The target is a META domain-containing protein from a Cyclobacteriaceae bacterium.

Target sequence: MNKLLVSLLAVTLFIGCKPDEPSITEVDWKLTLLNGKDYASLQQPITITFSPDNKVAGHAGCNRYFGSYKKSQAELSFSQMGATKMFCDGKMEIEDSFLKALAEVDRFVVSENKLRLQKGERILMEFAK

Starting minibinder sequence: GEEEKKIIKELQKIVNELQNKLENELAKIIEKELKKYVKEKLKEKPSEEEKEKIDNIIFQIAFEIAFAIVQPIIKEIMKELQ

Computed backbone of the complex, before any changes:
Amino acid sequence: MNKLLVSLLAVTLFIGCKPDEPSITEVDWKLTLLNGKDYASLQQPITITFSPDNKVAGHAGCNRYFGSYKKSQAELSFSQMGATKMFCDGKMEIEDSFLKALAEVDRFVVSENKLRLQKGERILMEFAK
Amino acid sequence: GEEEKKIIKELQKIVNELQNKLENELAKIIEKELKKYVKEKLKEKPSEEEKEKIDNIIFQIAFEIAFAIVQPIIKEIMKELQ
């Protein structure tokens, strides 16, 4: 058995023995990055919470938003999104940017303290707990 | 002085985090009760497609109600913290 075949087997076994990923559900995720801009210090955090029943909700700056999500391995998508309809001077632009970016999400990466939402390889937003 | 400003800013951040938590928990309670009430009032079982639509509407209503209750209270508290 040659060294290349052993290396391929080792990689395959390593991939199959991945450590358990942290659950994304029932965590209050707070936005830190959106479209390359830092939002970790907002007075009112932008948030996302995933429920085990495939519902999502959070605070988008001014308004509350809610909807459904589908998650399979690294894939993540949102649907049936709605929001309350308040006006808050100075907050509508970030809210619109956040909700628009959320609609583009198709993948996620999660670690102990970080959640990253992506469109393909492009990072749209990051959250911390 | 500067110390007091930092403490007030931290309190404001805590109050905003409390808003999110309260809205989530209240919405869960409202959603649960609405699902039960709607199920009791429906005379015919909905299709799976109709059930999904009903559940989505209930979910939206629950969060809208929770926000309507909690947001004005938080706004008043934030006025006091200046």

All structures and effects on binding described here are computed rather than measured, and rest on a model's assessment of the predicted interface.

Predicted binding by the N20R+F67Q mutant trails that of the starting design, which remains the current lead. In the lead, Asn20 on the binder's first helix hydrogen-bonds to target Thr47 and Arg64, while Phe67 on its second helix rests against target Arg64, Thr84 and Met86. The mutant cannot be placed reliably on the target. A new positive charge near target Arg64 and the loss of an aromatic ring are both plausible causes.

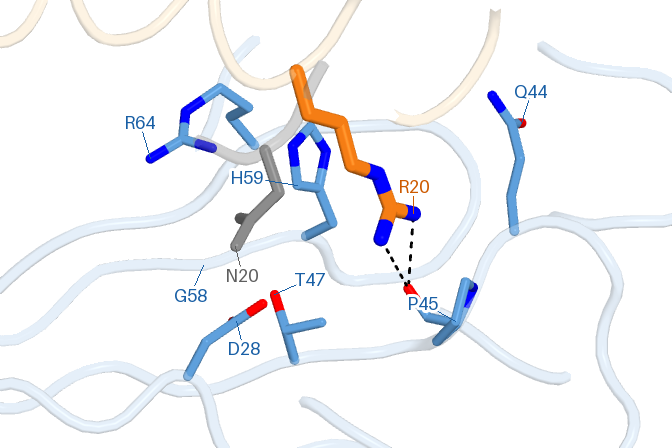
The N20R site with target Thr47, His59 and Arg64, showing the old side chain in gray, the new one in orange and target residues in blue. Each close-up shows one of several predicted models, with close polar atoms joined by dashes; only those that persist from model to model count as bonds in the text.

One would expect the Q19N mutant to bind more weakly than the current lead. Gln19, in the binder's first helix, hydrogen-bonds to target Gln44. Asparagine keeps the amide but is one methylene shorter, so it may fall short of this loop. The mutant's binding geometry is too uncertain to confirm this, and glutamine stays.

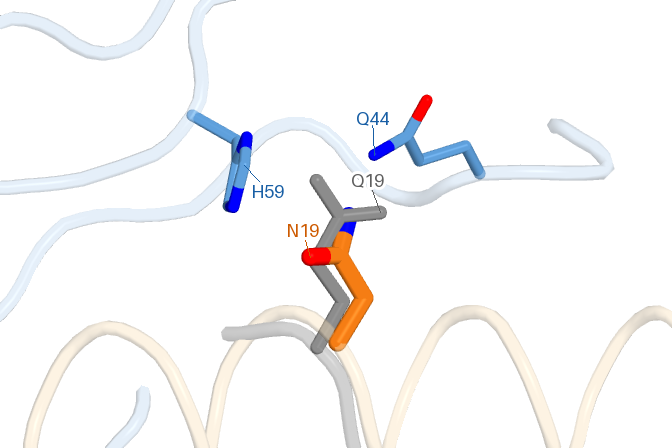
The Q19N site with target Gln44 and His59.

For K9H+Q19T, the computed verdict is an impaired binder, and neither mutation is kept. Binder Lys9 hydrogen-bonds to target Gln43 through its backbone, which histidine could in principle also do. Threonine again shortens the side chain that reaches target Gln44, making it the likelier cause, although no dependable model of the complex emerges and the two effects cannot be separated.

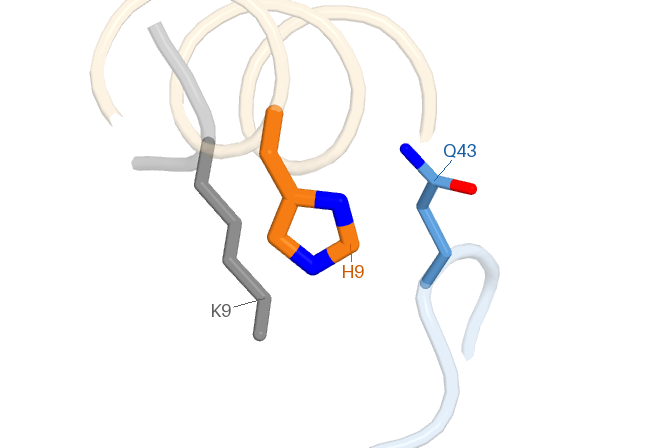
The K9H site with target Gln43.

The predicted change in binding for N16H+Q60H is an increase. Binder Asn16 touches target Gln44 and hydrogen-bonds to the backbone of Gln43, whereas His16 lies against both residues without that bond. On the binder's second helix, His60 preserves the contact that glutamine makes with target Phe66 and adds a hydrogen bond to the target backbone at Gln80. A flat ring that can also form hydrogen bonds may suit both sites, though neither mutation can be credited alone.

Elsewhere, binder Glu23 gains a hydrogen bond to target His59, binder Asn56 trades its bond to target Lys55 for contact with Gln80, and binder Asn20 sits less closely against target Thr47. This mutant becomes the current lead.

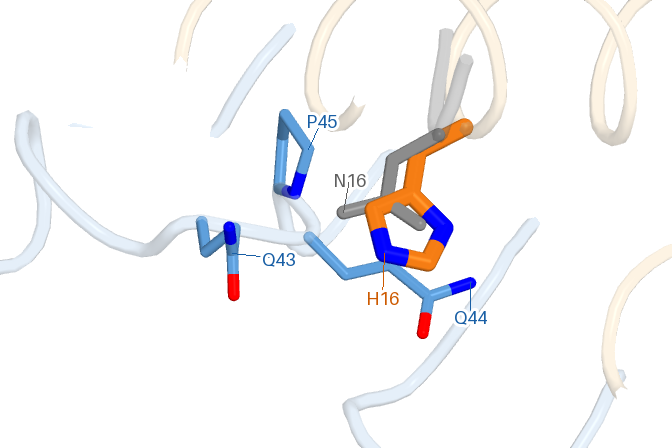
The N16H site with target Gln43, Gln44 and Pro45.

Modelled binding by the F63Y+F67W mutant resembles that of the current lead, which is retained. Binder Tyr63 meets target Ala57, Arg64 and Phe66 just as phenylalanine does. Binder Trp67 still covers target Arg64, Thr84 and Met86 but loses the lead's contact with His59, while binder Asn24 gains a hydrogen bond to target Thr49. This surface appears to accommodate larger aromatic side chains without rewarding them.

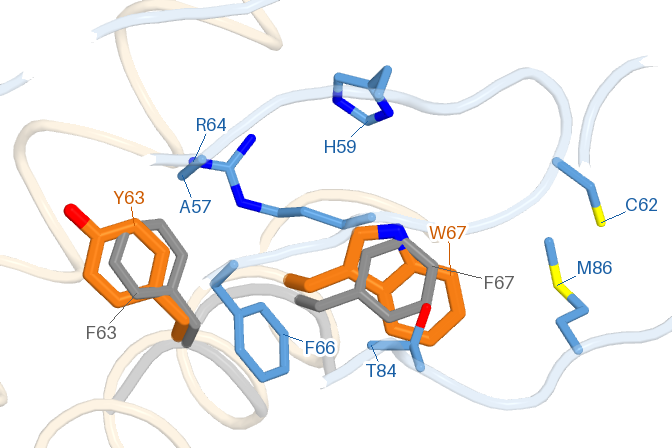
The F63Y+F67W sites with target Ala57, Arg64, Phe66, Thr84 and Met86.

The Q12K mutant is expected to bind about as tightly as the current lead and is not adopted. Glutamine and lysine at this first-helix position both lie against target Gln43. The added charge finds no acidic partner, which may explain why so little changes.

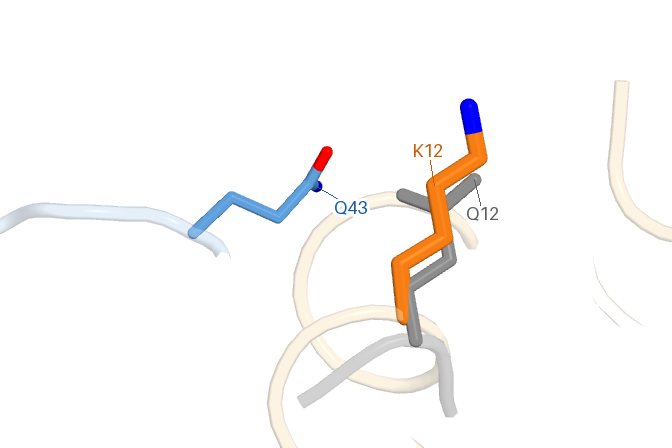
The Q12K site with target Gln43.

The prediction for H16N+E23S is a severely impaired binder, so the current lead stands. The mutations remove the binder's His16 ring from target Gln43 and Gln44, together with the Glu23 carboxylate that forms a salt bridge with target Arg64 and a hydrogen bond with target His59. No trustworthy bound arrangement is found. Because the starting design docks with Asn16, suspicion falls on the lost salt bridge, although the reversion may contribute.

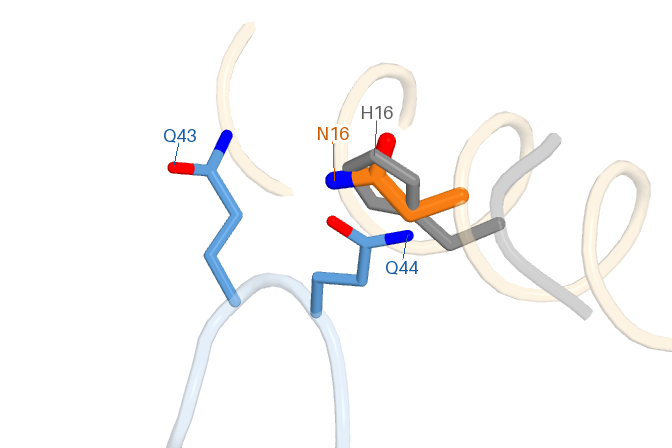
The H16N site with target Gln43 and Gln44.

With N20S+E52N, computed binding decreases, and the pair is discarded. Binder Asn20 hydrogen-bonds to target Thr47 and Arg64, whereas Ser20 only grazes target His59 and Arg64. On the binder's second helix, Glu52 has a marginal contact with target Gln80, and Asn52 has no consistent partner. The larger loss is probably at position 20, where serine seems too short to replace the amide.

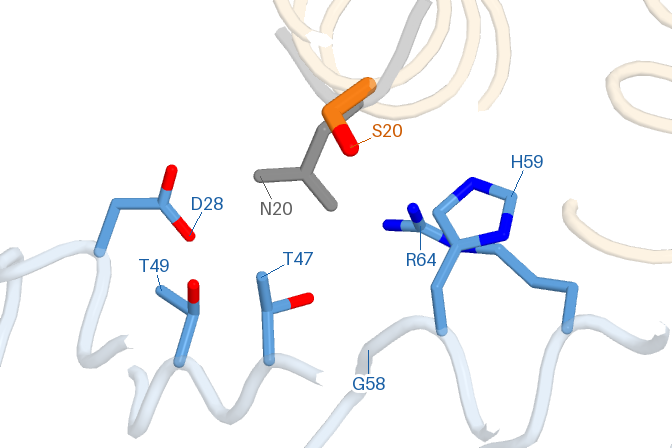
The N20S site with target Thr47, His59 and Arg64.

Predicted binding by the Q12K+K13R mutant surpasses that of the current lead, and both mutations are carried forward. Binder position 12 stays against target Gln43. Binder Lys13 hardly reaches that same residue, but Arg13 hydrogen-bonds to the target backbone at Ala40 and Leu42. Since Q12K alone makes little difference, the gain most likely comes from arginine, whose guanidinium group offers several donors to the carbonyls of a loop.

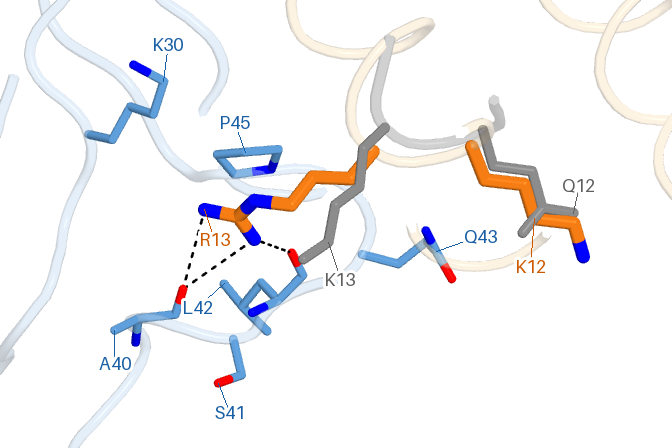
The Q12K+K13R sites with target Ala40, Leu42 and Gln43.

One would expect the F63L+E64I mutant to bind more tightly than the current lead, which it replaces. Binder Leu63 keeps the contacts of phenylalanine with target Ala57, Arg64 and Phe66, and binder Ile64 takes the place of glutamate against target Phe66. A hydrocarbon side chain may be a better neighbour for that ring than a carboxylate. However, no new partner explains the gain, which comes despite the loss of the hydrogen bond from binder Gln19 to target Gln44.

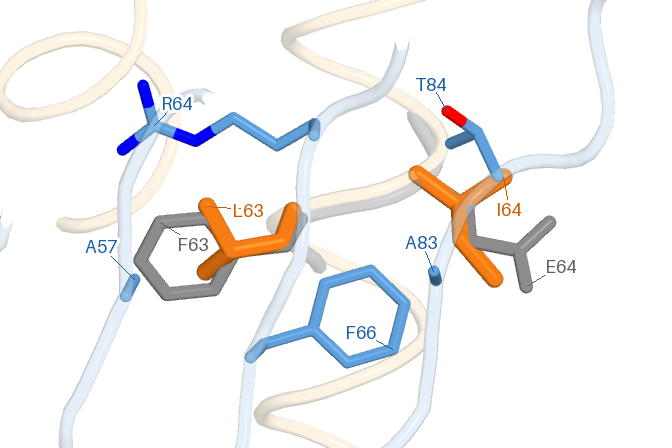
The F63L+E64I sites with target Ala57, Arg64 and Phe66.

For F59W+L63I, the computed verdict is a roughly equivalent binder, leaving the current lead unchanged. Binder Ile63, like leucine, contacts target Ala57, Arg64 and Phe66. One helical turn away, binder Phe59 spans target Lys55, Phe66 and Gly67, whereas Trp59 retains only Lys55. The contacts do not explain why this narrower footprint has no apparent cost.

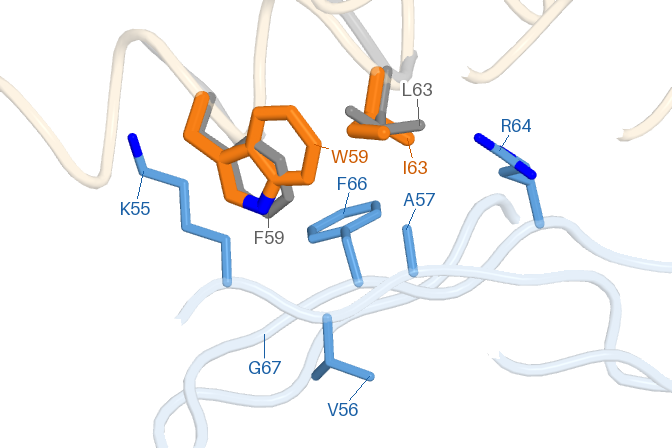
The F59W+L63I sites with target Lys55, Ala57, Arg64, Phe66 and Gly67.

The modelled effect of N56V+Q71N is an increase in binding, making this mutant the current lead. Both mutations lie in the binder's second helix. Val56 rests against target Gln80, as asparagine does, while shortening binder Gln71 to asparagine leaves only a glancing contact with target Met86. Valine may be cheaper to bury than an amide with no bond to the target, but the contacts offer no clear explanation, and neither mutation is tested alone.

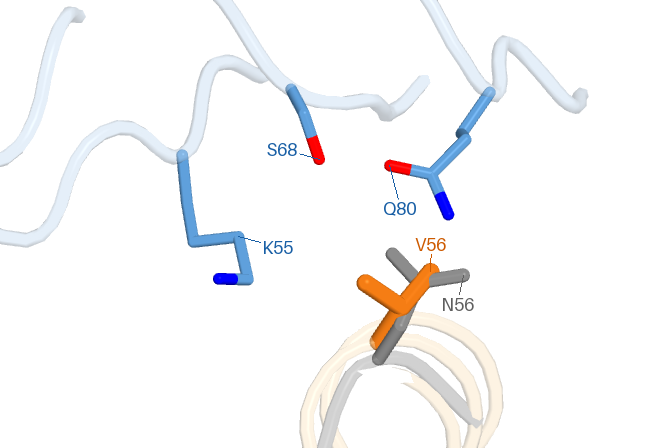
The N56V site with target Lys55, Ser68 and Gln80.

Predicted binding by the E17L+F59K mutant falls far behind that of the current lead, and it is set aside. Leu17, in the binder's first helix, keeps glutamate's contact with target Lys30 and adds Pro45, but removes a negative charge beside that lysine. Binder Phe59 lies across target Lys55, Val56 and Phe66; Lys59 keeps only the first of these and forms a salt bridge with target Asp53.

Binder Gln19 and Leu63 also lose contact with target His59 and Arg64, respectively, and binder His60 loses its bond to the target's Gln80 backbone. The new salt bridge apparently cannot offset this wider loosening, which either mutation could cause.

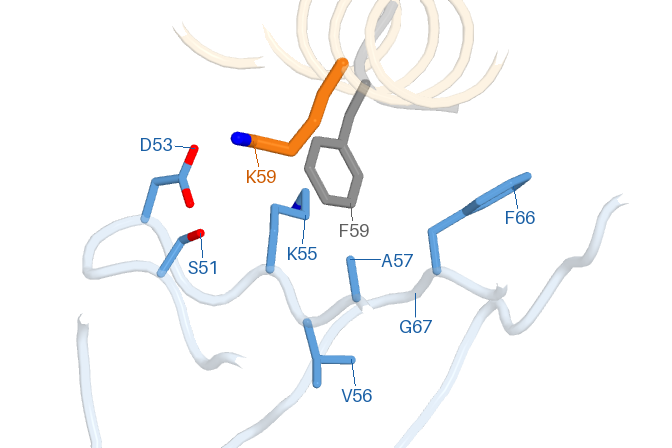
The F59K site with target Asp53, Lys55, Val56 and Phe66.

The E17S+F59L mutant is expected to bind far more weakly than the current lead and is also dropped. Its position on the target is unresolved. Leucine preserves hydrophobicity at binder position 59, so the target strands around Lys55 and Phe66 may need a broad aromatic face. Yet this mutant also removes binder Glu17 from beside target Lys30, and that loss could equally account for both results.

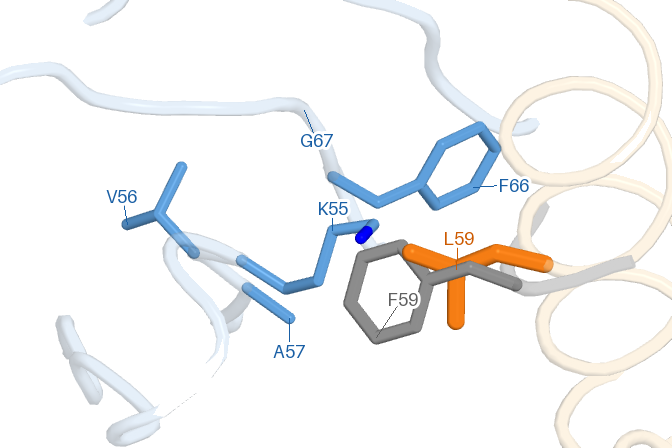
The F59L site with target Lys55, Val56 and Phe66.

The prediction for L63N is an improved binder, which becomes the current lead. Binder Leu63 contacts target Ala57, Arg64 and Phe66. Asparagine gives up Ala57, keeps the other two and adds a hydrogen bond to Arg64. Meanwhile, binder Phe59 gains contact with target Gly67, binder Gln19 and Asn20 lose contact with target His59, and Asn20 no longer bonds to target Arg64. The site accepts several aromatic and aliphatic residues, but a compact amide seems to do better by engaging the arginine's polar end.

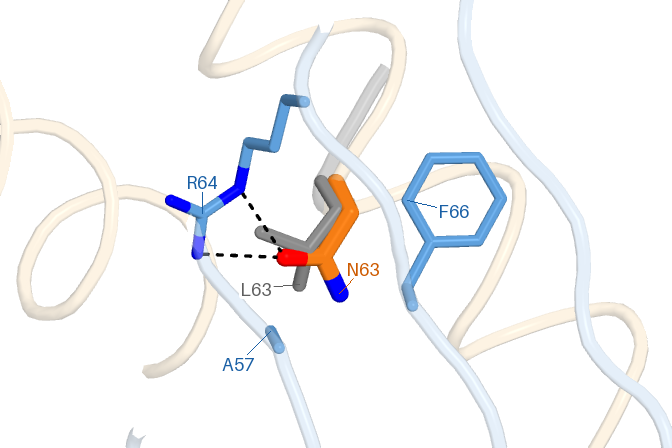
The L63N site with target Ala57, Arg64 and Phe66.

For H16T+K28H, the computed change in binding is a decrease, and neither mutation is kept. In the current lead, binder His16 lies against target Gln43 and Gln44 and hydrogen-bonds to the Gln43 backbone. Thr16 preserves the bond and the Gln44 contact but loses the close fit against Gln43, and binder Arg13 loses its bond to the target's Leu42 backbone. Further along the first helix, binder Lys28 merely brushes target Glu26, and His28 makes no lasting contact, so a looser hold on the loop is the more plausible cause.

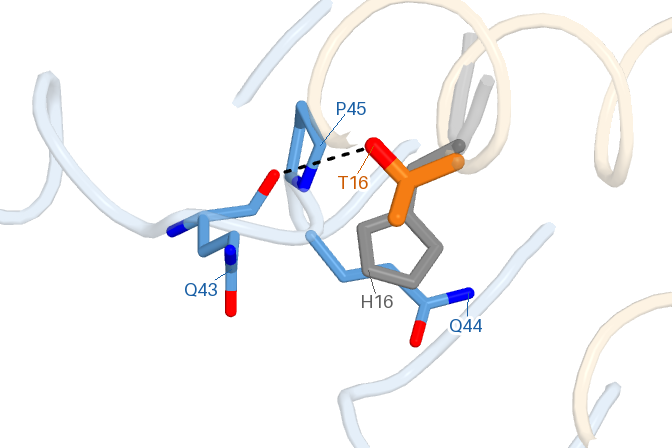
The H16T site with target Gln43, Gln44 and Pro45.

The best design overall is the lead established by L63N. It carries Q12K+K13R+N16H+N56V+Q60H+F63N+E64I+Q71N relative to the starting design and is predicted to bind far better, with a confidently modelled interface.

Final sequence: GEEEKKIIKELKRIVHELQNKLENELAKIIEKELKKYVKEKLKEKPSEEEKEKIDVIIFHIANIIAFAIVNPIIKEIMKELQ

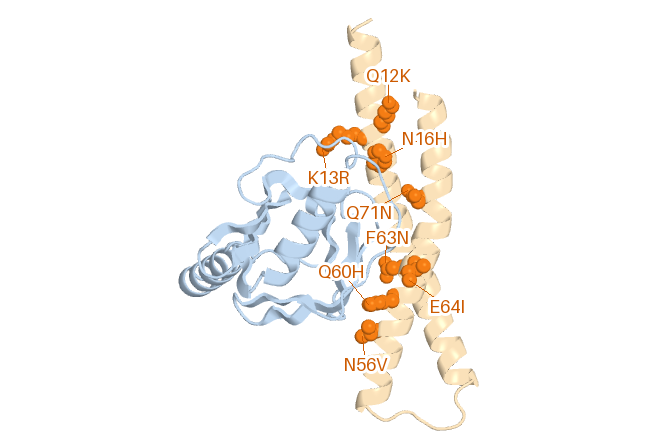
The final complex, with the target in pale blue, the binder in pale orange and side chains that differ from the start as orange spheres.

The predictions favor a binder that holds both the target's loop from Ala40 to Gln44 and its strand surface around Arg64 and Phe66. At the loop, they favor binder Arg13 for hydrogen bonding to the backbone, His16 for its polar ring, and Gln19 for its reach. Around target Thr47 and Arg64, they favor amides and an acid on the binder: Asn20, Asn24 and Asn63 supply hydrogen bonds, and Glu23 supplies a salt bridge. On the binder's second helix, the preferred pattern has aromatic residues at 59 and 67, His60 linking target Phe66 to the Gln80 backbone, and branched nonpolar residues at 56 and 64, although these preferences rest on paired mutations.

The predictions argue against shortening binder residues 16, 19, 20 or 23, and against combining arginine at 20 with loss of the ring at 67. They weigh heavily against removing binder Glu17 and the aromatic ring at 59 together, even when a new salt bridge results. Enlarging the existing aromatic side chains appears tolerated but brings no predicted benefit.